Side-chain preferences of a minibinder against a DUF5069 domain-containing protein

The surface that the binder covers on its target, a DUF5069 domain-containing protein from Nitrospirota, has two main parts. One is a helical face, on which small alanine side chains lie alongside a tyrosine and a lysine. The other is a group of loops that offer proline and tyrosine rings for packing and exposed backbone for hydrogen bonding. The binder is a 63-residue chain with three helices and a C-terminal loop. All structures are computed, and the effect of each mutation is inferred from the modelled interface rather than measured.

The target sequence is: MSLNIPGSTGGQMKGDTLDTTMGRIQRPRPNDLTKEYPRSSRELLGGYVHLARMIDKARAREAGVNGPYIYPCPLDKTLLSFLEVSEQDFAYAAKSRTDALILEWLAIHARPRSKKQIEIWNKQMLERGPEDEAQGAYFKKTRDAIDPSRADIVTWIDLLDLEEGRPVPRRDAAPTG

The starting binder sequence is: PDLSKMNADQLLDWFLDQIDELKKLGPRAFEEKSKPYKALYAKYSYLLTPKYAEVVKSGLVKS

Predicted complex (target, then binder):
Amino acid sequence: MSLNIPGSTGGQMKGDTLDTTMGRIQRPRPNDLTKEYPRSSRELLGGYVHLARMIDKARAREAGVNGPYIYPCPLDKTLLSFLEVSEQDFAYAAKSRTDALILEWLAIHARPRSKKQIEIWNKQMLERGPEDEAQGAYFKKTRDAIDPSRADIVTWIDLLDLEEGRPVPRRDAAPTG
Amino acid sequence: PDLSKMNADQLLDWFLDQIDELKKLGPRAFEEKSKPYKALYAKYSYLLTPKYAEVVKSGLVKS
């Protein structure tokens, strides 16, 4: 008799997929964000930064395994605004679709954008940093508590990577004031 | 410390110190140990400026 084991040991295996159907279509297994990090905001999917991360958080929220991660966060809201899709519609699309199917959904439902428009938006996202004194104090304190040698980290997306243990390449000389 | 007696700068600094300790934790422990601080935020955030409150709120979750 085969054991039915509640919960899976899949937290240690990347690429786990729920087998929800006979045949070739499978709903992707949501990452359990109480055990692992979402993908980096730097990862490109369909030419967009942050989309891969937003998918992971939306799937996890819909499955009740988002842990401390929120969807939508402010970066999610910025991407959703650029796509001109609602947070609800995106989460509904993401809970039942692979990444490739989400890109097909976006091709139909998102605001059409040229490759150049997306590249400009990506640069703006990647360059966002603290915008006021309160955000700056939080940013500096958080960064320095993790690694005080990394004063070259000045953007939100790089701080997320530092927090989650991903390498962040060093920037050249101190930024101009 | 008696949070009700703090001014906005003191309360921000206190919350940021707690958030720093939370950020050393993995996601499960972060979620569990952040809950009392979310409750304190709900109770005492009226003592923060709107910008300070937004920073603290965002630090008690992960983006």

In the starting model, the binder's first and third helices lie against the helical face, around target Ala134, Tyr138 and Lys141. Its second helix meets the loops bearing target Thr34 and Pro68, and its tail runs along the target from Pro68 to Cys73. Each variant is compared with the parent sequence, meaning the best design up to that point.

Ser63Glu, at the binder's C-terminus, gives a far lower predicted affinity. The serine rests against target Cys73 and hydrogen bonds through its backbone to target Lys57. Glutamate keeps both interactions, and adds a backbone hydrogen bond to target Arg53 and contact with target Pro74. These contacts do not explain the loss, although a long, charged side chain may be costly to draw out of water here. Ser63 is retained.

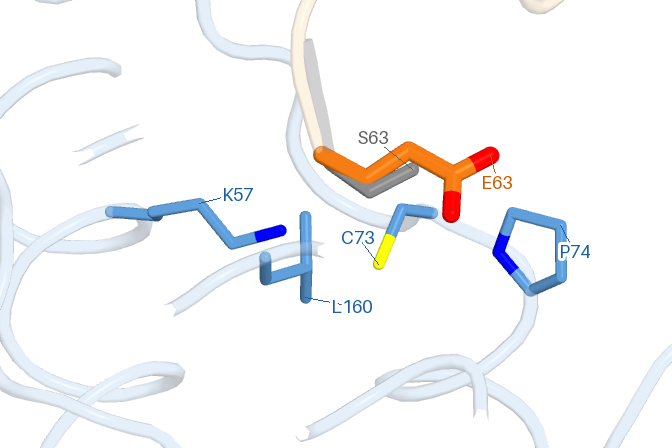
Ser63Glu is shown with the old side chain in gray, the new one in orange, and target Lys57, Cys73, Pro74 and Leu160 in blue. In every panel, a dashed line is a polar contact in that particular model; the text goes by what most predictions agree on, which may be fewer bonds.

With Leu16Ser, in the first helix, predicted affinity falls sharply. Leucine lies against target Tyr138 and Lys141, whereas the serine variant cannot be placed reliably on the target. A tyrosine ring and the hydrocarbon stem of a lysine both suit a nonpolar partner, and serine is probably too short and too polar to provide one. The parent sequence keeps Leu16.

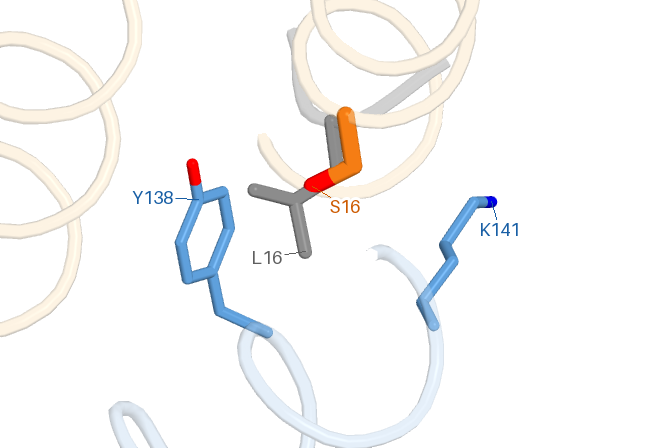
The site of Leu16Ser is shown with target Tyr138 and Lys141.

The Glu31Leu variant, altered in the second helix, also has a much lower predicted affinity and is set aside. Glutamate sits against target Gly67 and Pro68, but with leucine the model yields no dependable arrangement of the complex, so the new contacts are unknown. One possibility is that this stretch of loop, where glycine leaves the polar backbone accessible, is better matched by a polar side chain.

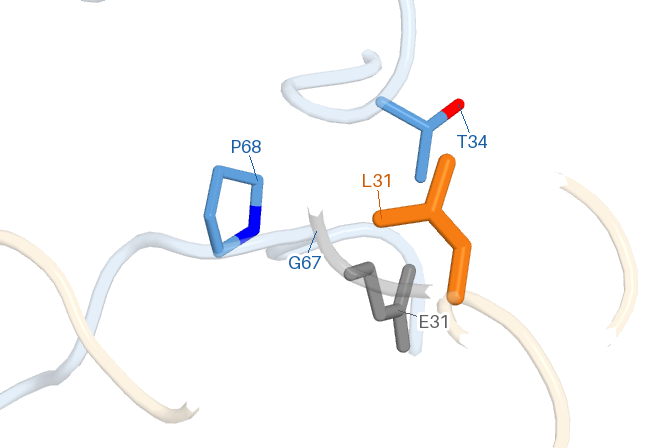
The site of Glu31Leu is shown with target Thr34, Gly67 and Pro68.

Tyr52Gln, in the third helix, raises predicted affinity by a large margin. Tyrosine presses against target Ala134, while glutamine only grazes it. Since the gain comes with less contact, the bulky ring may have been an awkward fit against the target helix, which a slimmer and more flexible side chain relieves. The mutation is carried forward into the parent sequence.

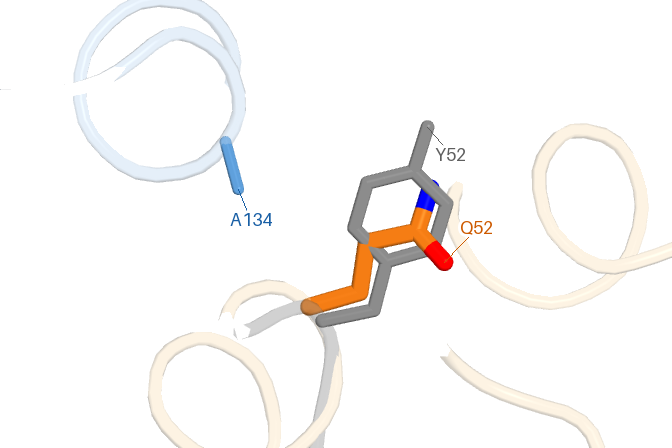
Tyr52Gln is shown beside target Ala134.

Predicted affinity is lower for Ile19Leu, in the first helix. Isoleucine makes only marginal contact with target Tyr138, whereas leucine settles against it, and binder Leu16 additionally reaches target Ala137. The added contacts do not account for the decline, though moving the branch point of the side chain may disturb how the helix is seated. Ile19 stays.

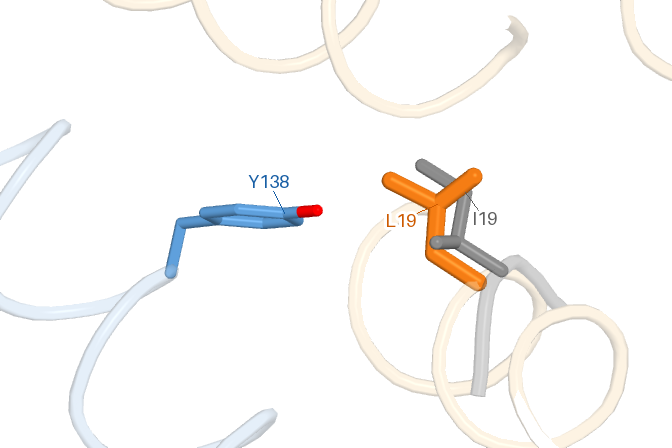
Ile19Leu is shown beside target Tyr138.

Lys62Trp, in the tail, lowers predicted affinity. Both residues form backbone-to-backbone hydrogen bonds with target Pro68 and Ile70 and lie against target Pro68 and Tyr69, and tryptophan also reaches target Tyr37. Contacts shift along the first helix as well. Binder Asp20 gives up its packing and salt bridge with target Lys141 and meets target Ala145, while binder Lys23 no longer packs against target Tyr138. Binder Asp13 pairs with target Lys141, and binder Leu16 gains target Ala137. This rearrangement suggests that the large indole ring is accommodated at some cost to the fit elsewhere, and the mutation is not kept.

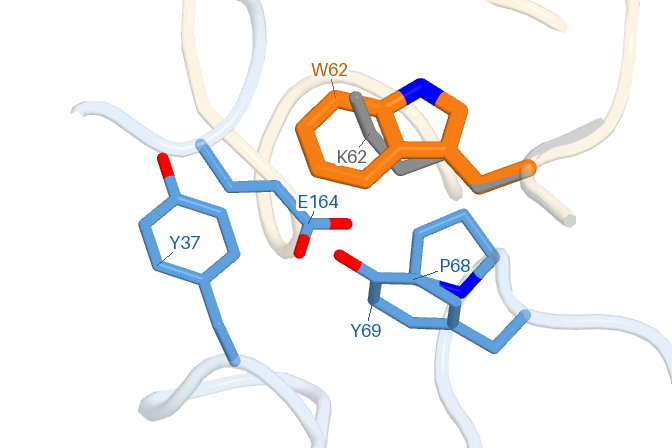
Lys62Trp is shown among target Tyr37, Pro68, Tyr69 and Glu164.

For Leu12Phe, in the first helix, predicted affinity is higher. Leucine has no consistent contact with the target, but phenylalanine reaches target Ala134. The longer, flat side chain plausibly spans a gap and covers the alanine methyl group, extending the nonpolar part of the interface. The parent sequence now carries Leu12Phe/Tyr52Gln.

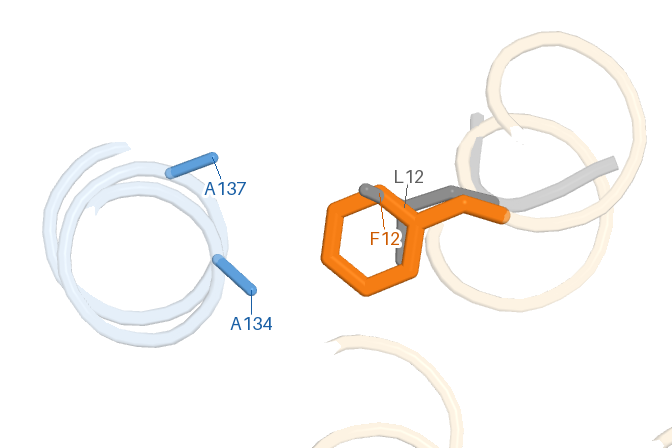
Leu12Phe is shown with target Ala134 and Ala137.

Arg28Lys, in the second helix, leaves predicted affinity about the same. Arginine lies against target Thr34 and hydrogen bonds to it, including from backbone to backbone, whereas lysine scarcely meets that residue. These interactions therefore seem to contribute less than their appearance suggests. With no clear gain, Arg28 remains.

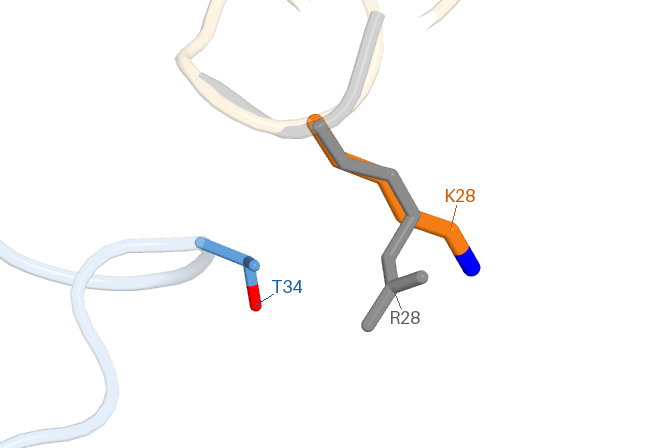
Arg28Lys is shown beside target Thr34.

Phe12Ile results in a lower predicted affinity. The contact between phenylalanine and target Ala134 disappears, and isoleucine, like the original leucine, finds no stable partner on the target. All three residues are hydrophobic, so the advantage of phenylalanine probably lies in its reach or ring shape. Phe12 is retained.

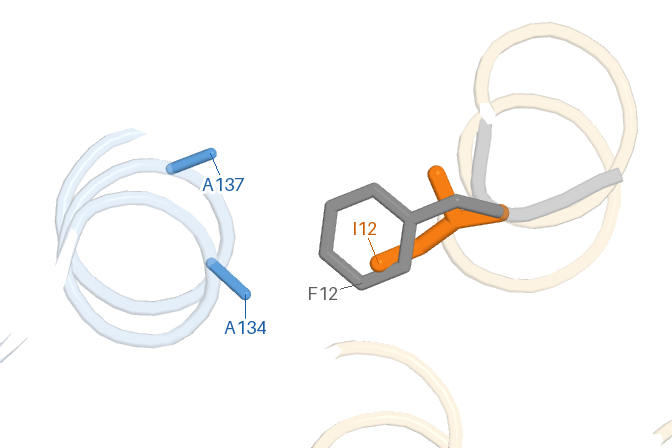
Phe12Ile is shown with target Ala134 and Ala137.

The Asp20Ala variant, altered in the first helix, has a higher predicted affinity. Aspartate packs against target Lys141 and forms a salt bridge with it, while alanine only brushes target Lys141, Thr142 and Ala145. Elsewhere, binder Asp13 takes up a salt bridge with that lysine, and binder Leu16 and Ile19 gain packing against target Ala137 and Tyr138, respectively. Binder Lys23 loses its hydrogen bond to target Tyr138 and its salt bridge with target Glu163, and binder Lys51 leaves target Asp132. Alanine favors helices and may let this one sit more snugly, with another aspartate supplying the charge pair, but the separate contributions cannot be resolved. The parent sequence becomes Leu12Phe/Asp20Ala/Tyr52Gln.

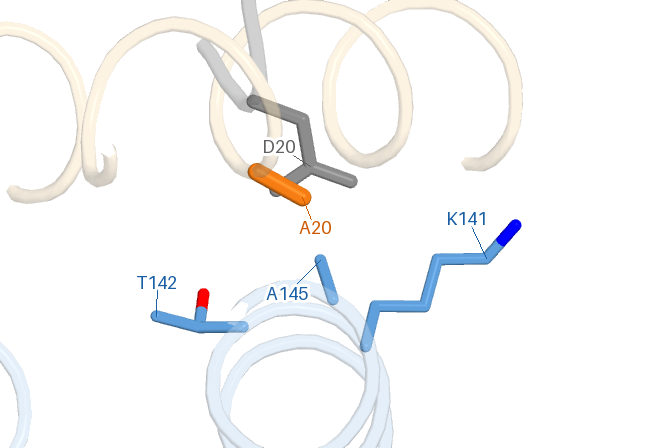
Asp20Ala is shown with target Lys141, Thr142 and Ala145.

Predicted affinity hardly moves with Pro27Ile, in the second helix. Proline nestles among target Thr34, Tyr37, Pro68 and Tyr69, and isoleucine keeps these neighbors while adding target Glu36. Binder Lys24 gains contact with target Ile146, but binder Lys23 loses its packing against target Tyr138, and binder Arg28 its backbone hydrogen bond to target Thr34. The site appears to accept either nonpolar residue, perhaps because gains and losses cancel. Pro27 stays.

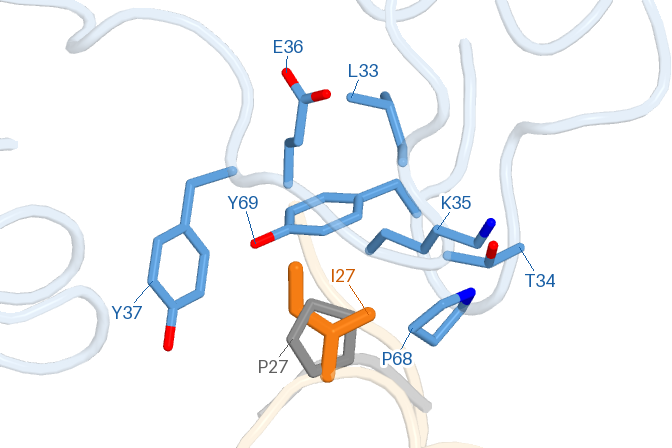
Pro27Ile is shown with target Leu33 through Tyr37, Pro68 and Tyr69.

Glu31Gln has no appreciable effect on predicted affinity and is not adopted. Glutamine lies against target Gly67 and Pro68 just as glutamate does. Taken with the leucine variant, this suggests that the negative charge is dispensable, and that what matters is the polarity or shape that glutamate and glutamine share.

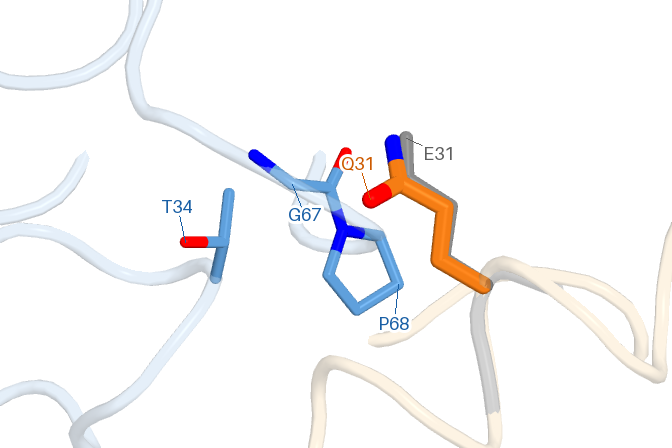
Glu31Gln is shown with target Thr34, Gly67 and Pro68.

The Lys62Arg variant roughly matches the parent sequence in predicted affinity. Arginine preserves the backbone hydrogen bonds to target Pro68 and Ile70 and the packing against target Pro68 and Tyr69, although binder Pro27 loses contact with that tyrosine. A long, flexible, positively charged side chain thus seems to suit this position better than tryptophan does. Lys62 is kept.

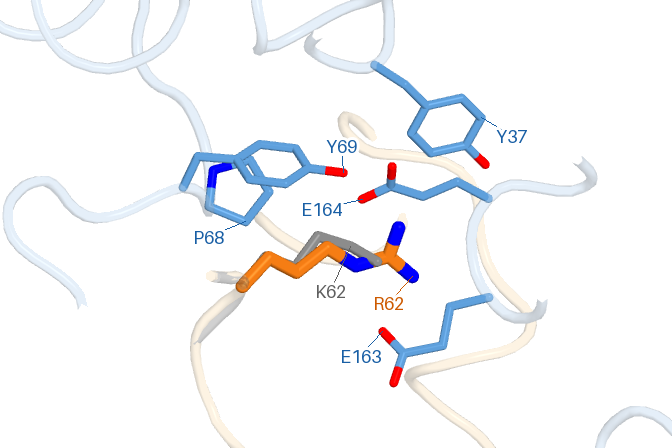
Lys62Arg is shown among target Tyr37, Pro68, Tyr69, Glu163 and Glu164.

With Lys24Val, in the first helix, predicted affinity is essentially unchanged. Lysine touches target Ala145, and valine covers both Ala145 and the adjacent Ile146. Binder Ala20 also gains packing against target Lys141, binder Lys23 regains its hydrogen bond to target Tyr138, and binder Lys51 returns to target Asp132. These additions bring no evident benefit, and the mutation is not carried forward.

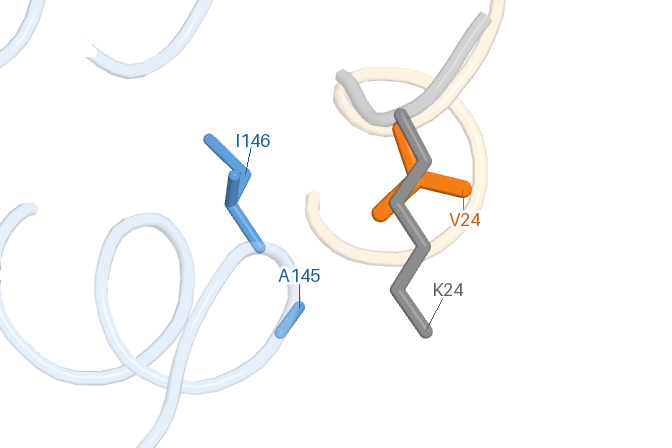
Lys24Val is shown beside target Ala145 and Ile146.

Lys24Trp likewise gives a predicted affinity close to that of the parent sequence. Tryptophan exchanges the contact with target Ala145 for one with target Ile146. Binder Lys23 hydrogen bonds to target Tyr138 and meets target Glu163, while binder Ile19 loses its packing against the tyrosine. Because three very different side chains perform alike, position 24 probably lies at a permissive edge of the interface. Lys24 remains.

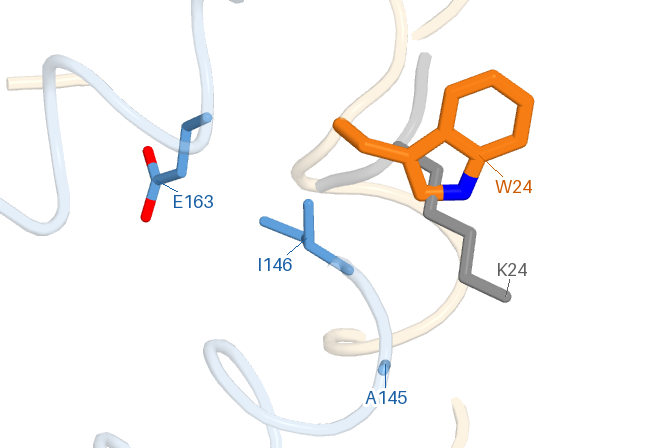
Lys24Trp is shown with target Ala145, Ile146 and Glu163.

Ser63Asn makes little difference to predicted affinity and is not kept. In the current parent sequence, serine hydrogen bonds through its backbone to target Arg53 and Lys57 and rests against target Cys73, and asparagine does the same. Tolerance of this compact, neutral residue is consistent with charge or length being the difficulty for glutamate, although that mutation was made in an earlier parent sequence.

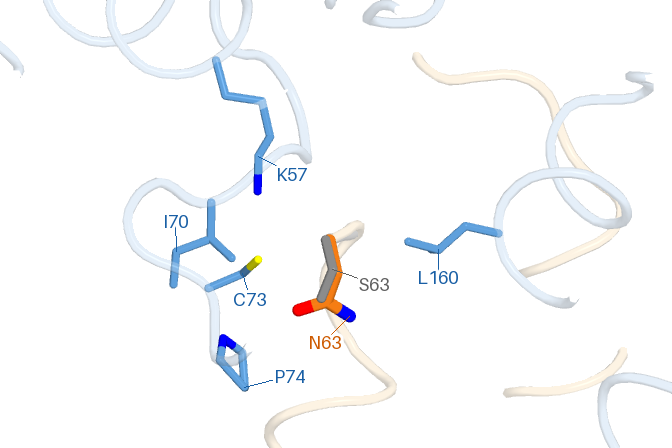
Ser63Asn is shown with target Lys57, Ile70, Cys73, Pro74 and Leu160.

The best design of the series is Leu12Phe/Asp20Ala/Tyr52Gln, which has a confidently modelled interface and a far higher predicted affinity than the starting binder. Its sequence is: PDLSKMNADQLFDWFLDQIAELKKLGPRAFEEKSKPYKALYAKYSYLLTPKQAEVVKSGLVKS

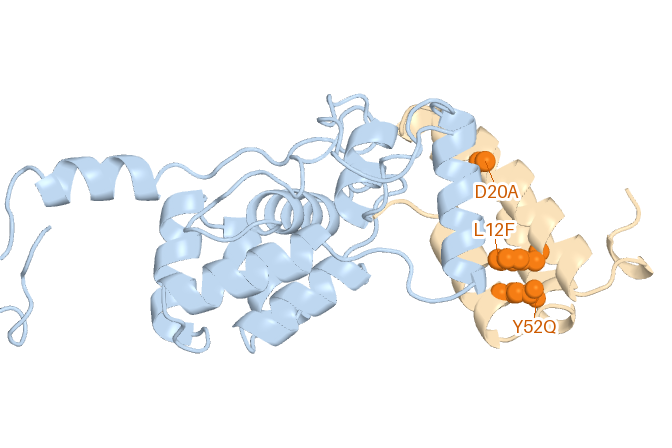
The whole final complex is shown with the target in pale blue, the binder in pale orange, and the side chains that differ from the start as orange spheres.

On the target's helical face, the predictions favor nonpolar side chains of well-matched shape. Binder Leu16 lies against target Ala137, Tyr138 and Lys141, Phe12 reaches target Ala134, and isoleucine is preferred to leucine at binder position 19, beside target Tyr138. Binder Val55 adds packing, and Asp13 and Asp17 pair with target Lys141, although no variant tests these three. Alanine is favored over aspartate at binder position 20 and glutamine over tyrosine at position 52, even though each touches the target less.

Along the target's loops, the predictions favor a polar glutamate or glutamine at binder position 31, against target Gly67 and Pro68, and accept proline or isoleucine at position 27. The binder's tail, attached through backbone hydrogen bonds, is best served by lysine or arginine at position 62 and a compact, neutral residue at position 63. Binder positions 24 and 28 tolerate the replacements tried. The changes most costly to predicted affinity, and so the first to avoid, are serine at position 16, leucine at 31 and glutamate at 63, along with keeping tyrosine at 52. Tryptophan at 62, leucine at 19 and the aliphatic residues tried at 12 are also disfavored.